The starting design is a helical minibinder aimed at a bacterial DUF4242 domain-containing protein. Every structure and binding effect described here comes from computation, and none has been measured.

Target: MNTTHLLLASLLGVITSASALANSSPAPTAGHNLYVIERNIPAAGKLTPEQLRDISRTSCGVLKDLGPEIQWVQSYVTGDKIYCIYMAPNEEMIREHAKRGGFPADSVSKVANVISPKTAE

Starting binder: NRRIRRIRRIIRRLRRIRRRLIRRRERAEERNEEEPSEELEAEIERLIYVIFIIRMEIVGLKEELRELQ

Computed backbone of the complex, before any changes:
Amino acid sequence: MNTTHLLLASLLGVITSASALANSSPAPTAGHNLYVIERNIPAAGKLTPEQLRDISRTSCGVLKDLGPEIQWVQSYVTGDKIYCIYMAPNEEMIREHAKRGGFPADSVSKVANVISPKTAE
Amino acid sequence: NRRIRRIRRIIRRLRRIRRRLIRRRERAEERNEEEPSEELEAEIERLIYVIFIIRMEIVGLKEELRELQ
């Protein structure tokens, strides 16, 4: 009688996995560039889920104000840094987002190329 | 309890400091727009970092309060 059918949860997990494809292989679109932002944040790897959620909500709020020309792709939190991937028309918009959000932006690099295992084919 | 009161006091102090630093950053940004300099840019960068760290500390303390109820 305790057979809770976790199969429903499995099916929902499969369905939601499809939405990740939108950002899995970012490529420049006409008029927009990819940027990698390096943020030095000592002990970034120890930020709690609540602290990360606060950062994410702040970023999303600024993006809503700036409009669709800037898009947050993904961020990678390491031990002492956060690397952020953004799509935007220029570096000036990347730095405006950082300014409004109160985010350190120690370097902003325009992406010249994106490579992957597919590049070896 | 005493721990809860201490944490709340620290949060209020951090919020006051953060507001003061934000105003200082805004003034430095205004000066840099009128007369750009590398010294002002460095000051703005340092202020952005310290303001961010204080925000993270506040969030962490608020999380600790929720755990103590």

The binder rests its second helix across a target helix and the neighbouring loops. Binder residues Ile48, Tyr49 and Phe52 meet the loops, Arg55, Met56 and Val59 lie along the target helix, and Glu63 and Arg66 make polar contacts near its beginning. Every swap is in the binder, and each variant is made from the running best and compared with it.

## F52V and R66E

Phe52 nestles among the target's Ile41, Ile55, Phe103 and Pro104, while Arg66 forms a salt bridge with target Glu50. Does the F52V, R66E variant lose predicted affinity?

Yes, a great deal, and no reliable bound structure emerges. Valine may leave the hydrophobic pocket underfilled, and glutamate may repel Glu50; either could be responsible.

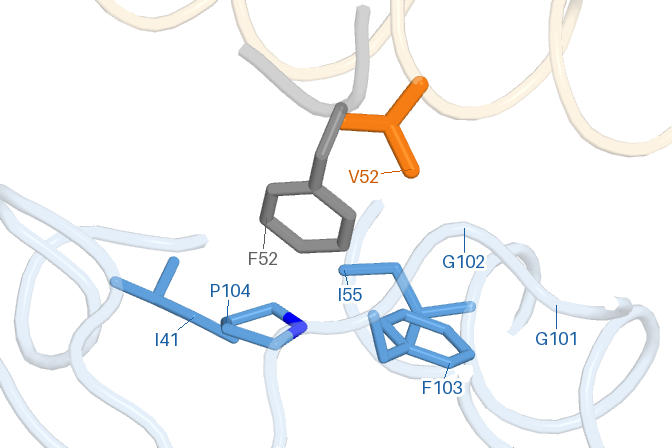
F52V beside target Ile41, Ile55, Phe103 and Pro104, with the old side chain gray, the new one orange and target residues blue. Only one of the repeated predictions is pictured each time, with dashes for its possible hydrogen bonds; some don't hold up in repeat predictions, and the text doesn't count them.

## R24E and Y49S

Arg24, on the first helix, has no lasting target contact, and Tyr49 leans on target Pro42. Should we worry that R24E with Y49S might wreck binding?

No, the pair is predicted to enhance it and becomes the running best. Ser49 only grazes target Pro104, and binder Ile53 now covers Pro42. Removing the bulky ring may let the helix settle, though Glu24 could also contribute.

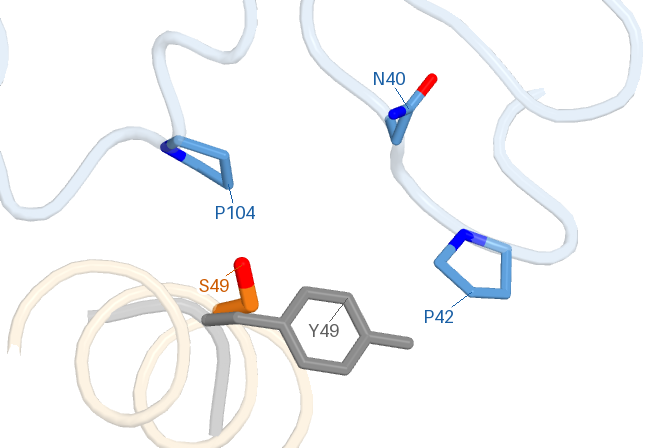
Y49S near target Asn40, Pro42 and Pro104.

## E29Y and M56N

Glu29 brushes target Lys99. Met56 contacts target Leu47, Gln51 and Ile55, with a backbone hydrogen bond to Gln51. Which way do E29Y and M56N move predicted binding?

Neither way appreciably, so the running best stays. Tyr29 lies against Lys99, while Asn56 keeps the Leu47 contact and the hydrogen bond. Packing gained at one site may offset packing lost at the other.

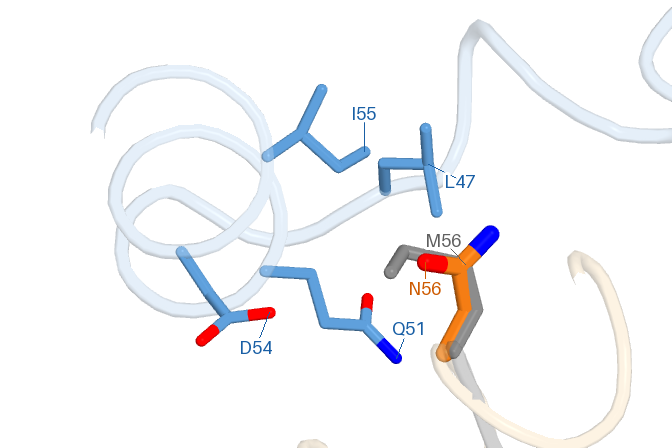
M56N among target Leu47, Gln51, Asp54 and Ile55.

## M56Y and V59K

Next to Met56 and its patch around target Leu47, Val59 rests on target Glu50, Gln51 and Asp54. Does M56Y with V59K improve binding, or is it a liability?

It is a predicted liability. Tyr56 shifts to target Asp54 and Ile55 and hydrogen-bonds to Thr58, while Lys59 hardly reaches the surface. Binder Arg55 loses its salt bridge to Asp54 and its hold on Thr58, suggesting that the larger side chains displace it.

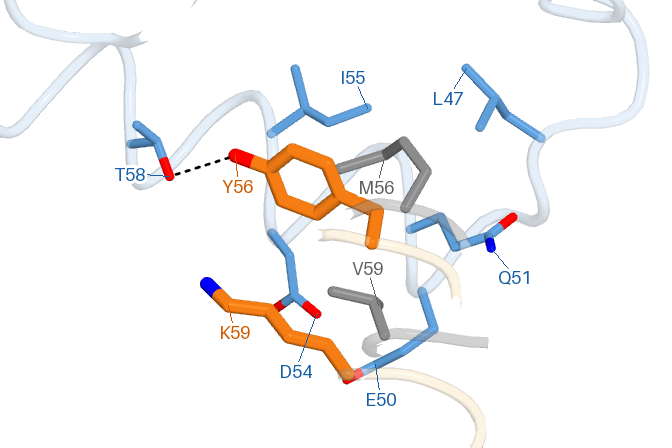
M56Y and V59K along target Leu47, Glu50, Gln51, Asp54, Ile55 and Thr58.

## E45L and V59Y

Glu45 skims target Arg95 and Ala105, and Val59 sits against the target helix. Does predicted affinity drop with E45L and V59Y?

Yes, sharply, leaving no trustworthy pose. Tyrosine may be too large for the space between the helices, though the leucine's part is unknown.

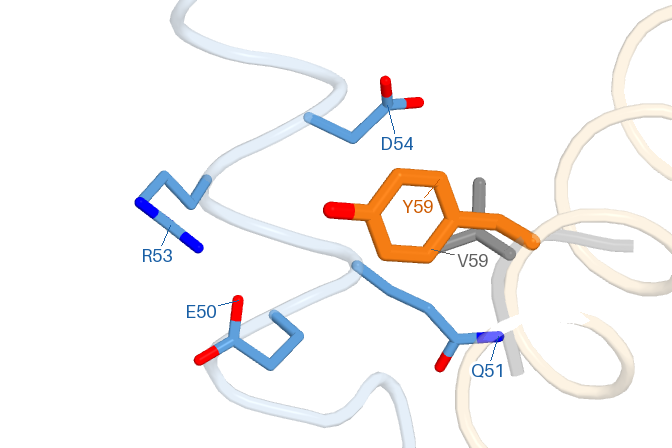
V59Y facing target Glu50, Gln51, Arg53 and Asp54.

## F52Y and M56I

Phe52 and Met56 occupy adjoining hydrophobic patches, both touching target Ile55. Is there reason to fear F52Y with M56I?

Yes, binding is predicted to worsen greatly, and the binder cannot be placed with confidence. An added hydroxyl may suit the greasy pocket poorly, and branched isoleucine may fit less readily than flexible methionine.

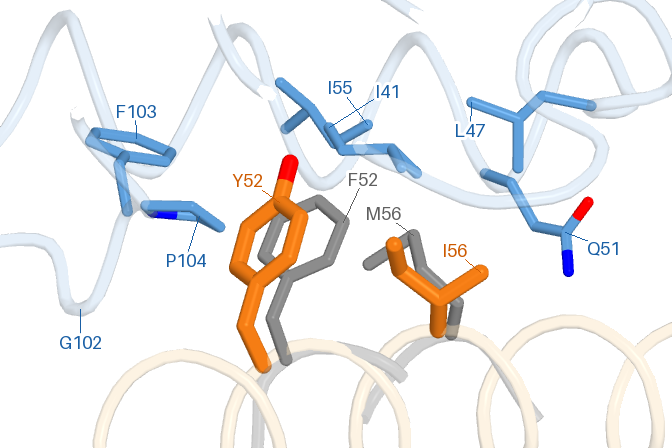
F52Y and M56I near target Ile41, Leu47, Gln51, Ile55, Phe103 and Pro104.

## F52E and R55H

Beside Phe52 in its pocket, Arg55 forms a salt bridge with target Asp54 and a hydrogen bond with Thr58. In which direction do F52E and R55H take predicted binding?

Steeply downward, with no dependable pose. Burying glutamate among hydrophobic residues is probably costly, and histidine lacks arginine's reach and steady charge.

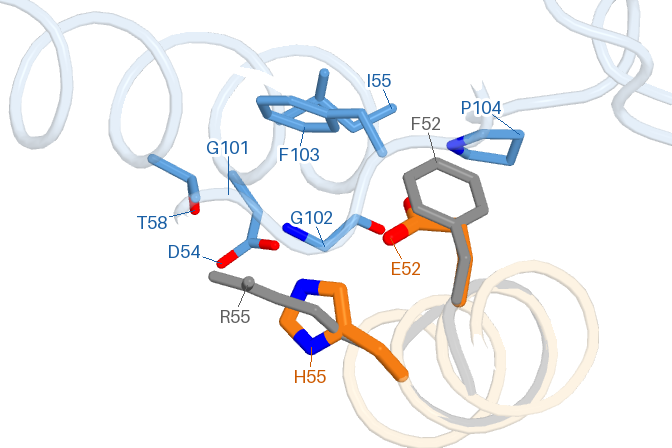
F52E and R55H laid onto the earlier design's pose, near target Asp54, Ile55, Thr58 and Phe103.

## I53Q and R55Q

Ile53 covers target Pro42, and Arg55 holds target Asp54 and Thr58. Is I53Q with R55Q a help or a hindrance?

A severe hindrance to predicted binding, and the docking becomes uncertain. The glutamines remove both a hydrophobic side chain and a positive charge, and either loss might account for it.

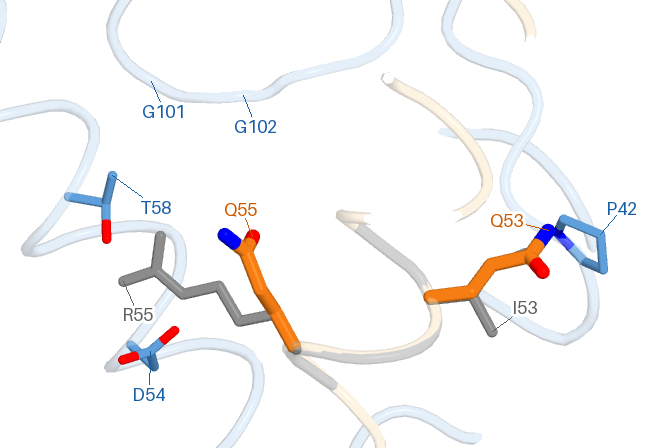
R55Q and I53Q laid onto the earlier design's pose, near target Pro42, Asp54 and Thr58.

## E63H and R66K

Glu63 hydrogen-bonds to target Thr48, and Arg66 pairs with target Glu50. Does the E63H, R66K variant give up affinity?

No, predicted affinity is about preserved, and the running best is unchanged. His63 settles against Glu50, while Lys66 finds no stable partner. The two original polar links therefore look dispensable.

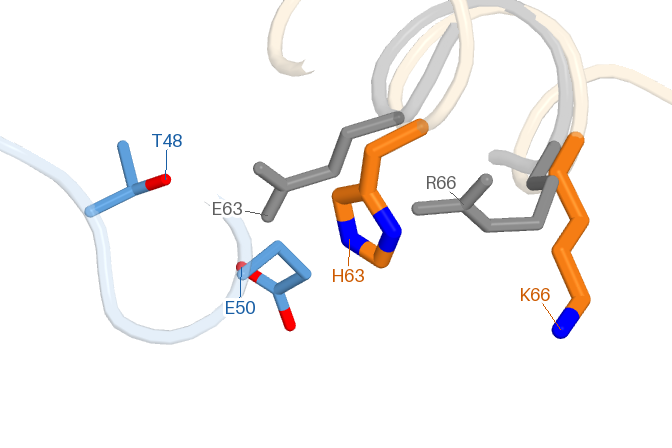
E63H and R66K near target Thr48 and Glu50.

## I48T and V59L

In the running best, Ile48 lies on target Gly102, Phe103 and Pro104, and Val59 on target Glu50, Gln51 and Asp54. Might I48T with V59L spoil binding?

Yes, it is predicted to weaken. Thr48 keeps only Gly102, and Leu59 only Asp54. Thinner packing at both sites probably outweighs a new hydrogen bond from binder Glu45 to the backbone of target Ala105.

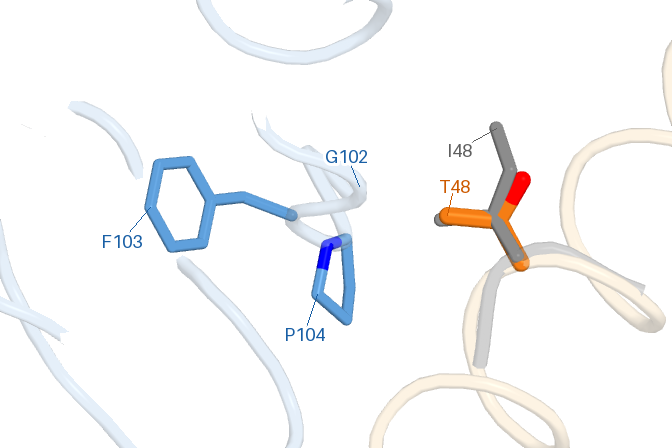
I48T against target Gly102, Phe103 and Pro104.

## E45Y and V59H

Glu45 makes only glancing contact with target Arg95 and Ala105, while Val59 fits against the target helix. Does predicted binding rise or fall with E45Y and V59H?

It falls. Yet Tyr45 hydrogen-bonds to Arg95, and His59 keeps valine's partners while adding a hydrogen bond to the backbone of target Glu50. Binder Ile48 does lose target Pro104, but the contacts do not clearly explain the decline.

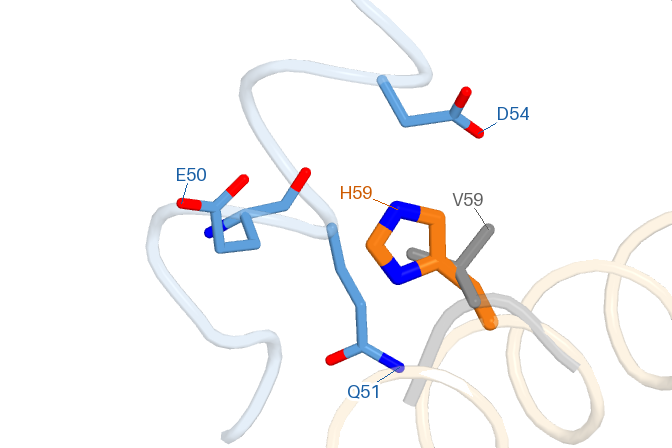
V59H beside target Glu50, Gln51 and Asp54.

## I53L and E63A

Ile53 touches target Pro42, and Glu63 hydrogen-bonds to target Thr48. Is I53L with E63A an asset or a liability?

It improves predicted binding and becomes the running best. Leu53 stays on Pro42, and Ala63 tucks against target Glu50. Both new residues favor helices, and alanine removes a negative charge near Glu50, but their contributions cannot be separated.

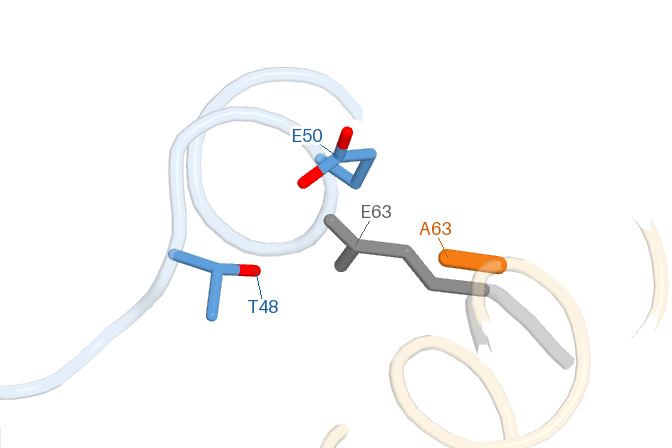
E63A near target Thr48 and Glu50.

## R55L and A63N

Arg55 still engages target Asp54 and Thr58, and Ala63 now meets target Glu50. Do R55L and A63N cost affinity?

Yes, the predicted loss is large, and no convincing complex forms. Leucine can make neither of arginine's polar bonds. Asparagine may contribute, but this echoes the other variants lacking Arg55.

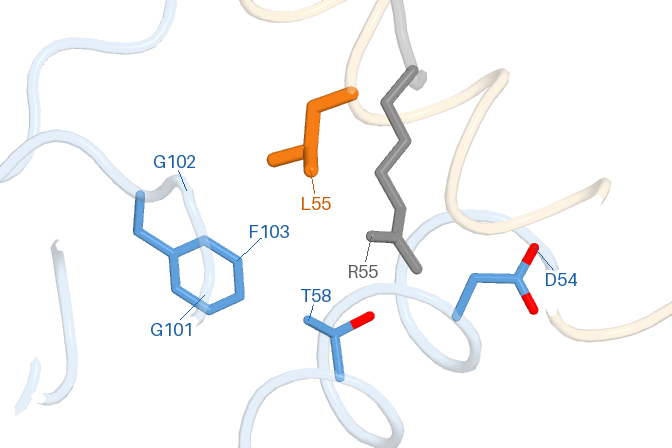
R55L near target Asp54, Thr58, Gly102 and Phe103.

## E29W and E57H

Glu29 and Glu57 lightly touch target Lys99 and Gln51, respectively. Should E29W with E57H worry us?

No, it seems to leave predicted binding alone, and it is not carried forward. Trp29 rests on Lys99, and His57 stays marginal. As with Tyr29, a ring at this edge appears to add little.

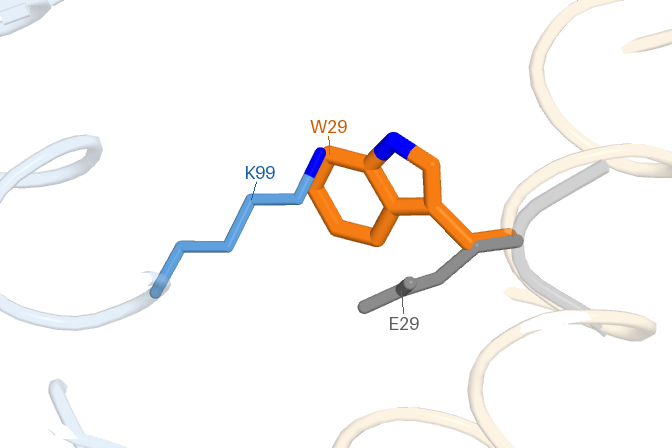
E29W next to target Lys99.

## F52L and V59T

Phe52 fills its hydrophobic pocket, and Val59 now contacts target Gln51 and Asp54. Where do F52L and V59T send predicted binding?

Far downward, without a credible pose. Leucine is hydrophobic but may not fill the space as a flat ring does. Threonine keeps valine's shape, although its hydroxyl could add to the loss.

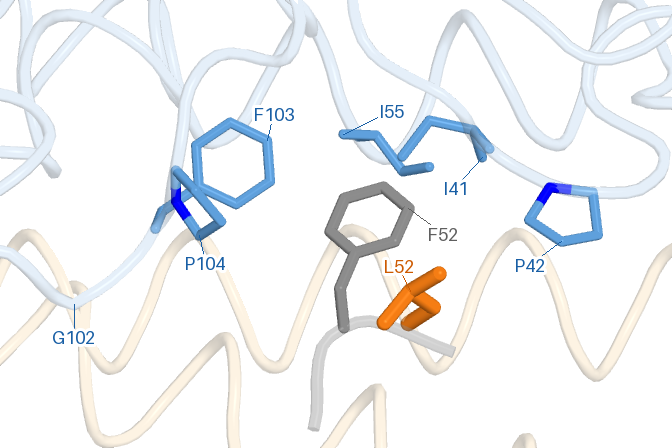
F52L among target Ile41, Pro42, Ile55, Phe103 and Pro104.

## A28V and I51A

Neither Ala28 nor Ile51 keeps contact with the target. Does A28V with I51A help or harm?

Neither; the prediction is roughly neutral, and the running best stands. Binder Ile48 regains target Phe103, but both new side chains remain off the interface, which probably explains the tolerance.

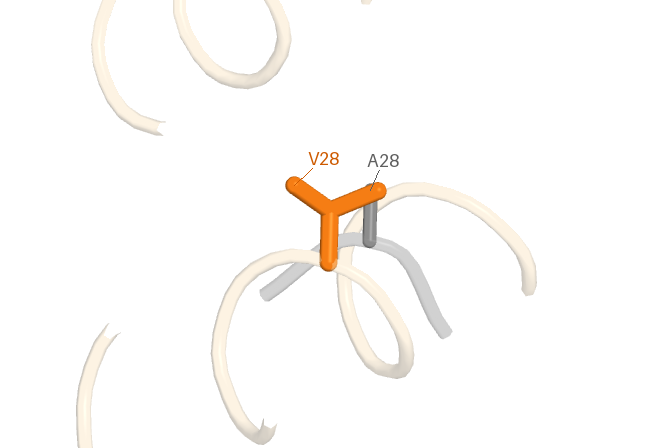
A28V, with no target residue close enough to be drawn.

## F52Y and L53I

Phe52 sits in its pocket, with Leu53 alongside on target Pro42. Is affinity lost with F52Y and L53I?

Yes, predicted affinity falls steeply, and the pose is unreliable. Earlier designs dock well with Ile53, so the tyrosine is the likelier cause, perhaps because its hydroxyl is crowded or lacks a partner.

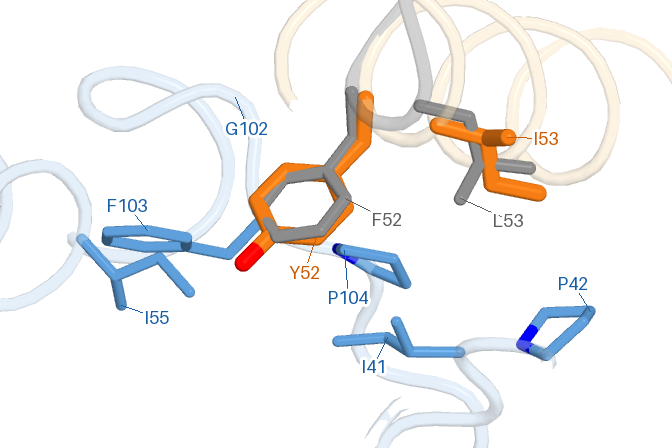
F52Y and L53I near target Ile41, Pro42, Ile55, Phe103 and Pro104.

## What the target asks of a binder

The best design carries R24E, Y49S, I53L and E63A. It is predicted to bind far better than the start, with a confidently modelled interface.

Final binder: NRRIRRIRRIIRRLRRIRRRLIRERERAEERNEEEPSEELEAEIERLISVIFLIRMEIVGLKAELRELQ

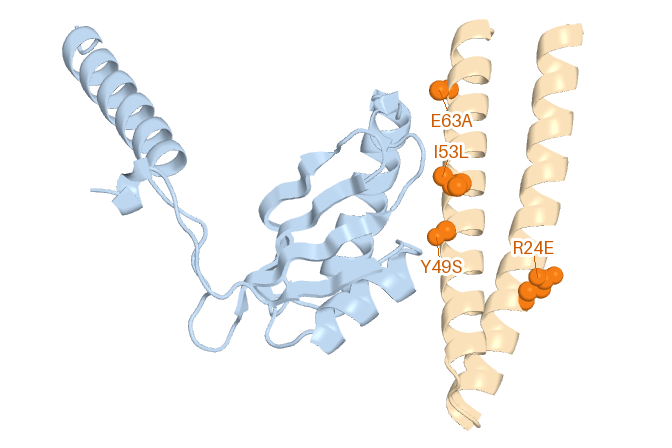
The final complex, with the target pale blue, the binder pale orange and side chains that differ from the start as orange spheres.

The predictions favor phenylalanine at binder position 52, in the pocket formed by target Ile41, Ile55, Phe103 and Pro104, and arginine at 55, reaching target Asp54 and Thr58. Every variant replacing either fares far worse, although each also carries another swap.

Around that pair, they favor hydrophobic packing from the binder: Ile48 on target Pro104, Leu53 on Pro42, Met56 on Leu47, Gln51 and Ile55, and compact Val59 on Gln51 and Asp54. Position 56 has some latitude, since a variant with asparagine holds level. Small residues at 49 and 63 accompany the gains.

The predictions argue against smaller or polar replacements for Phe52, even tyrosine, against giving up Arg55, and against larger or polar side chains at 59. Extra contacts at the rim, with target Arg95 or Lys99, bring no evident predicted benefit.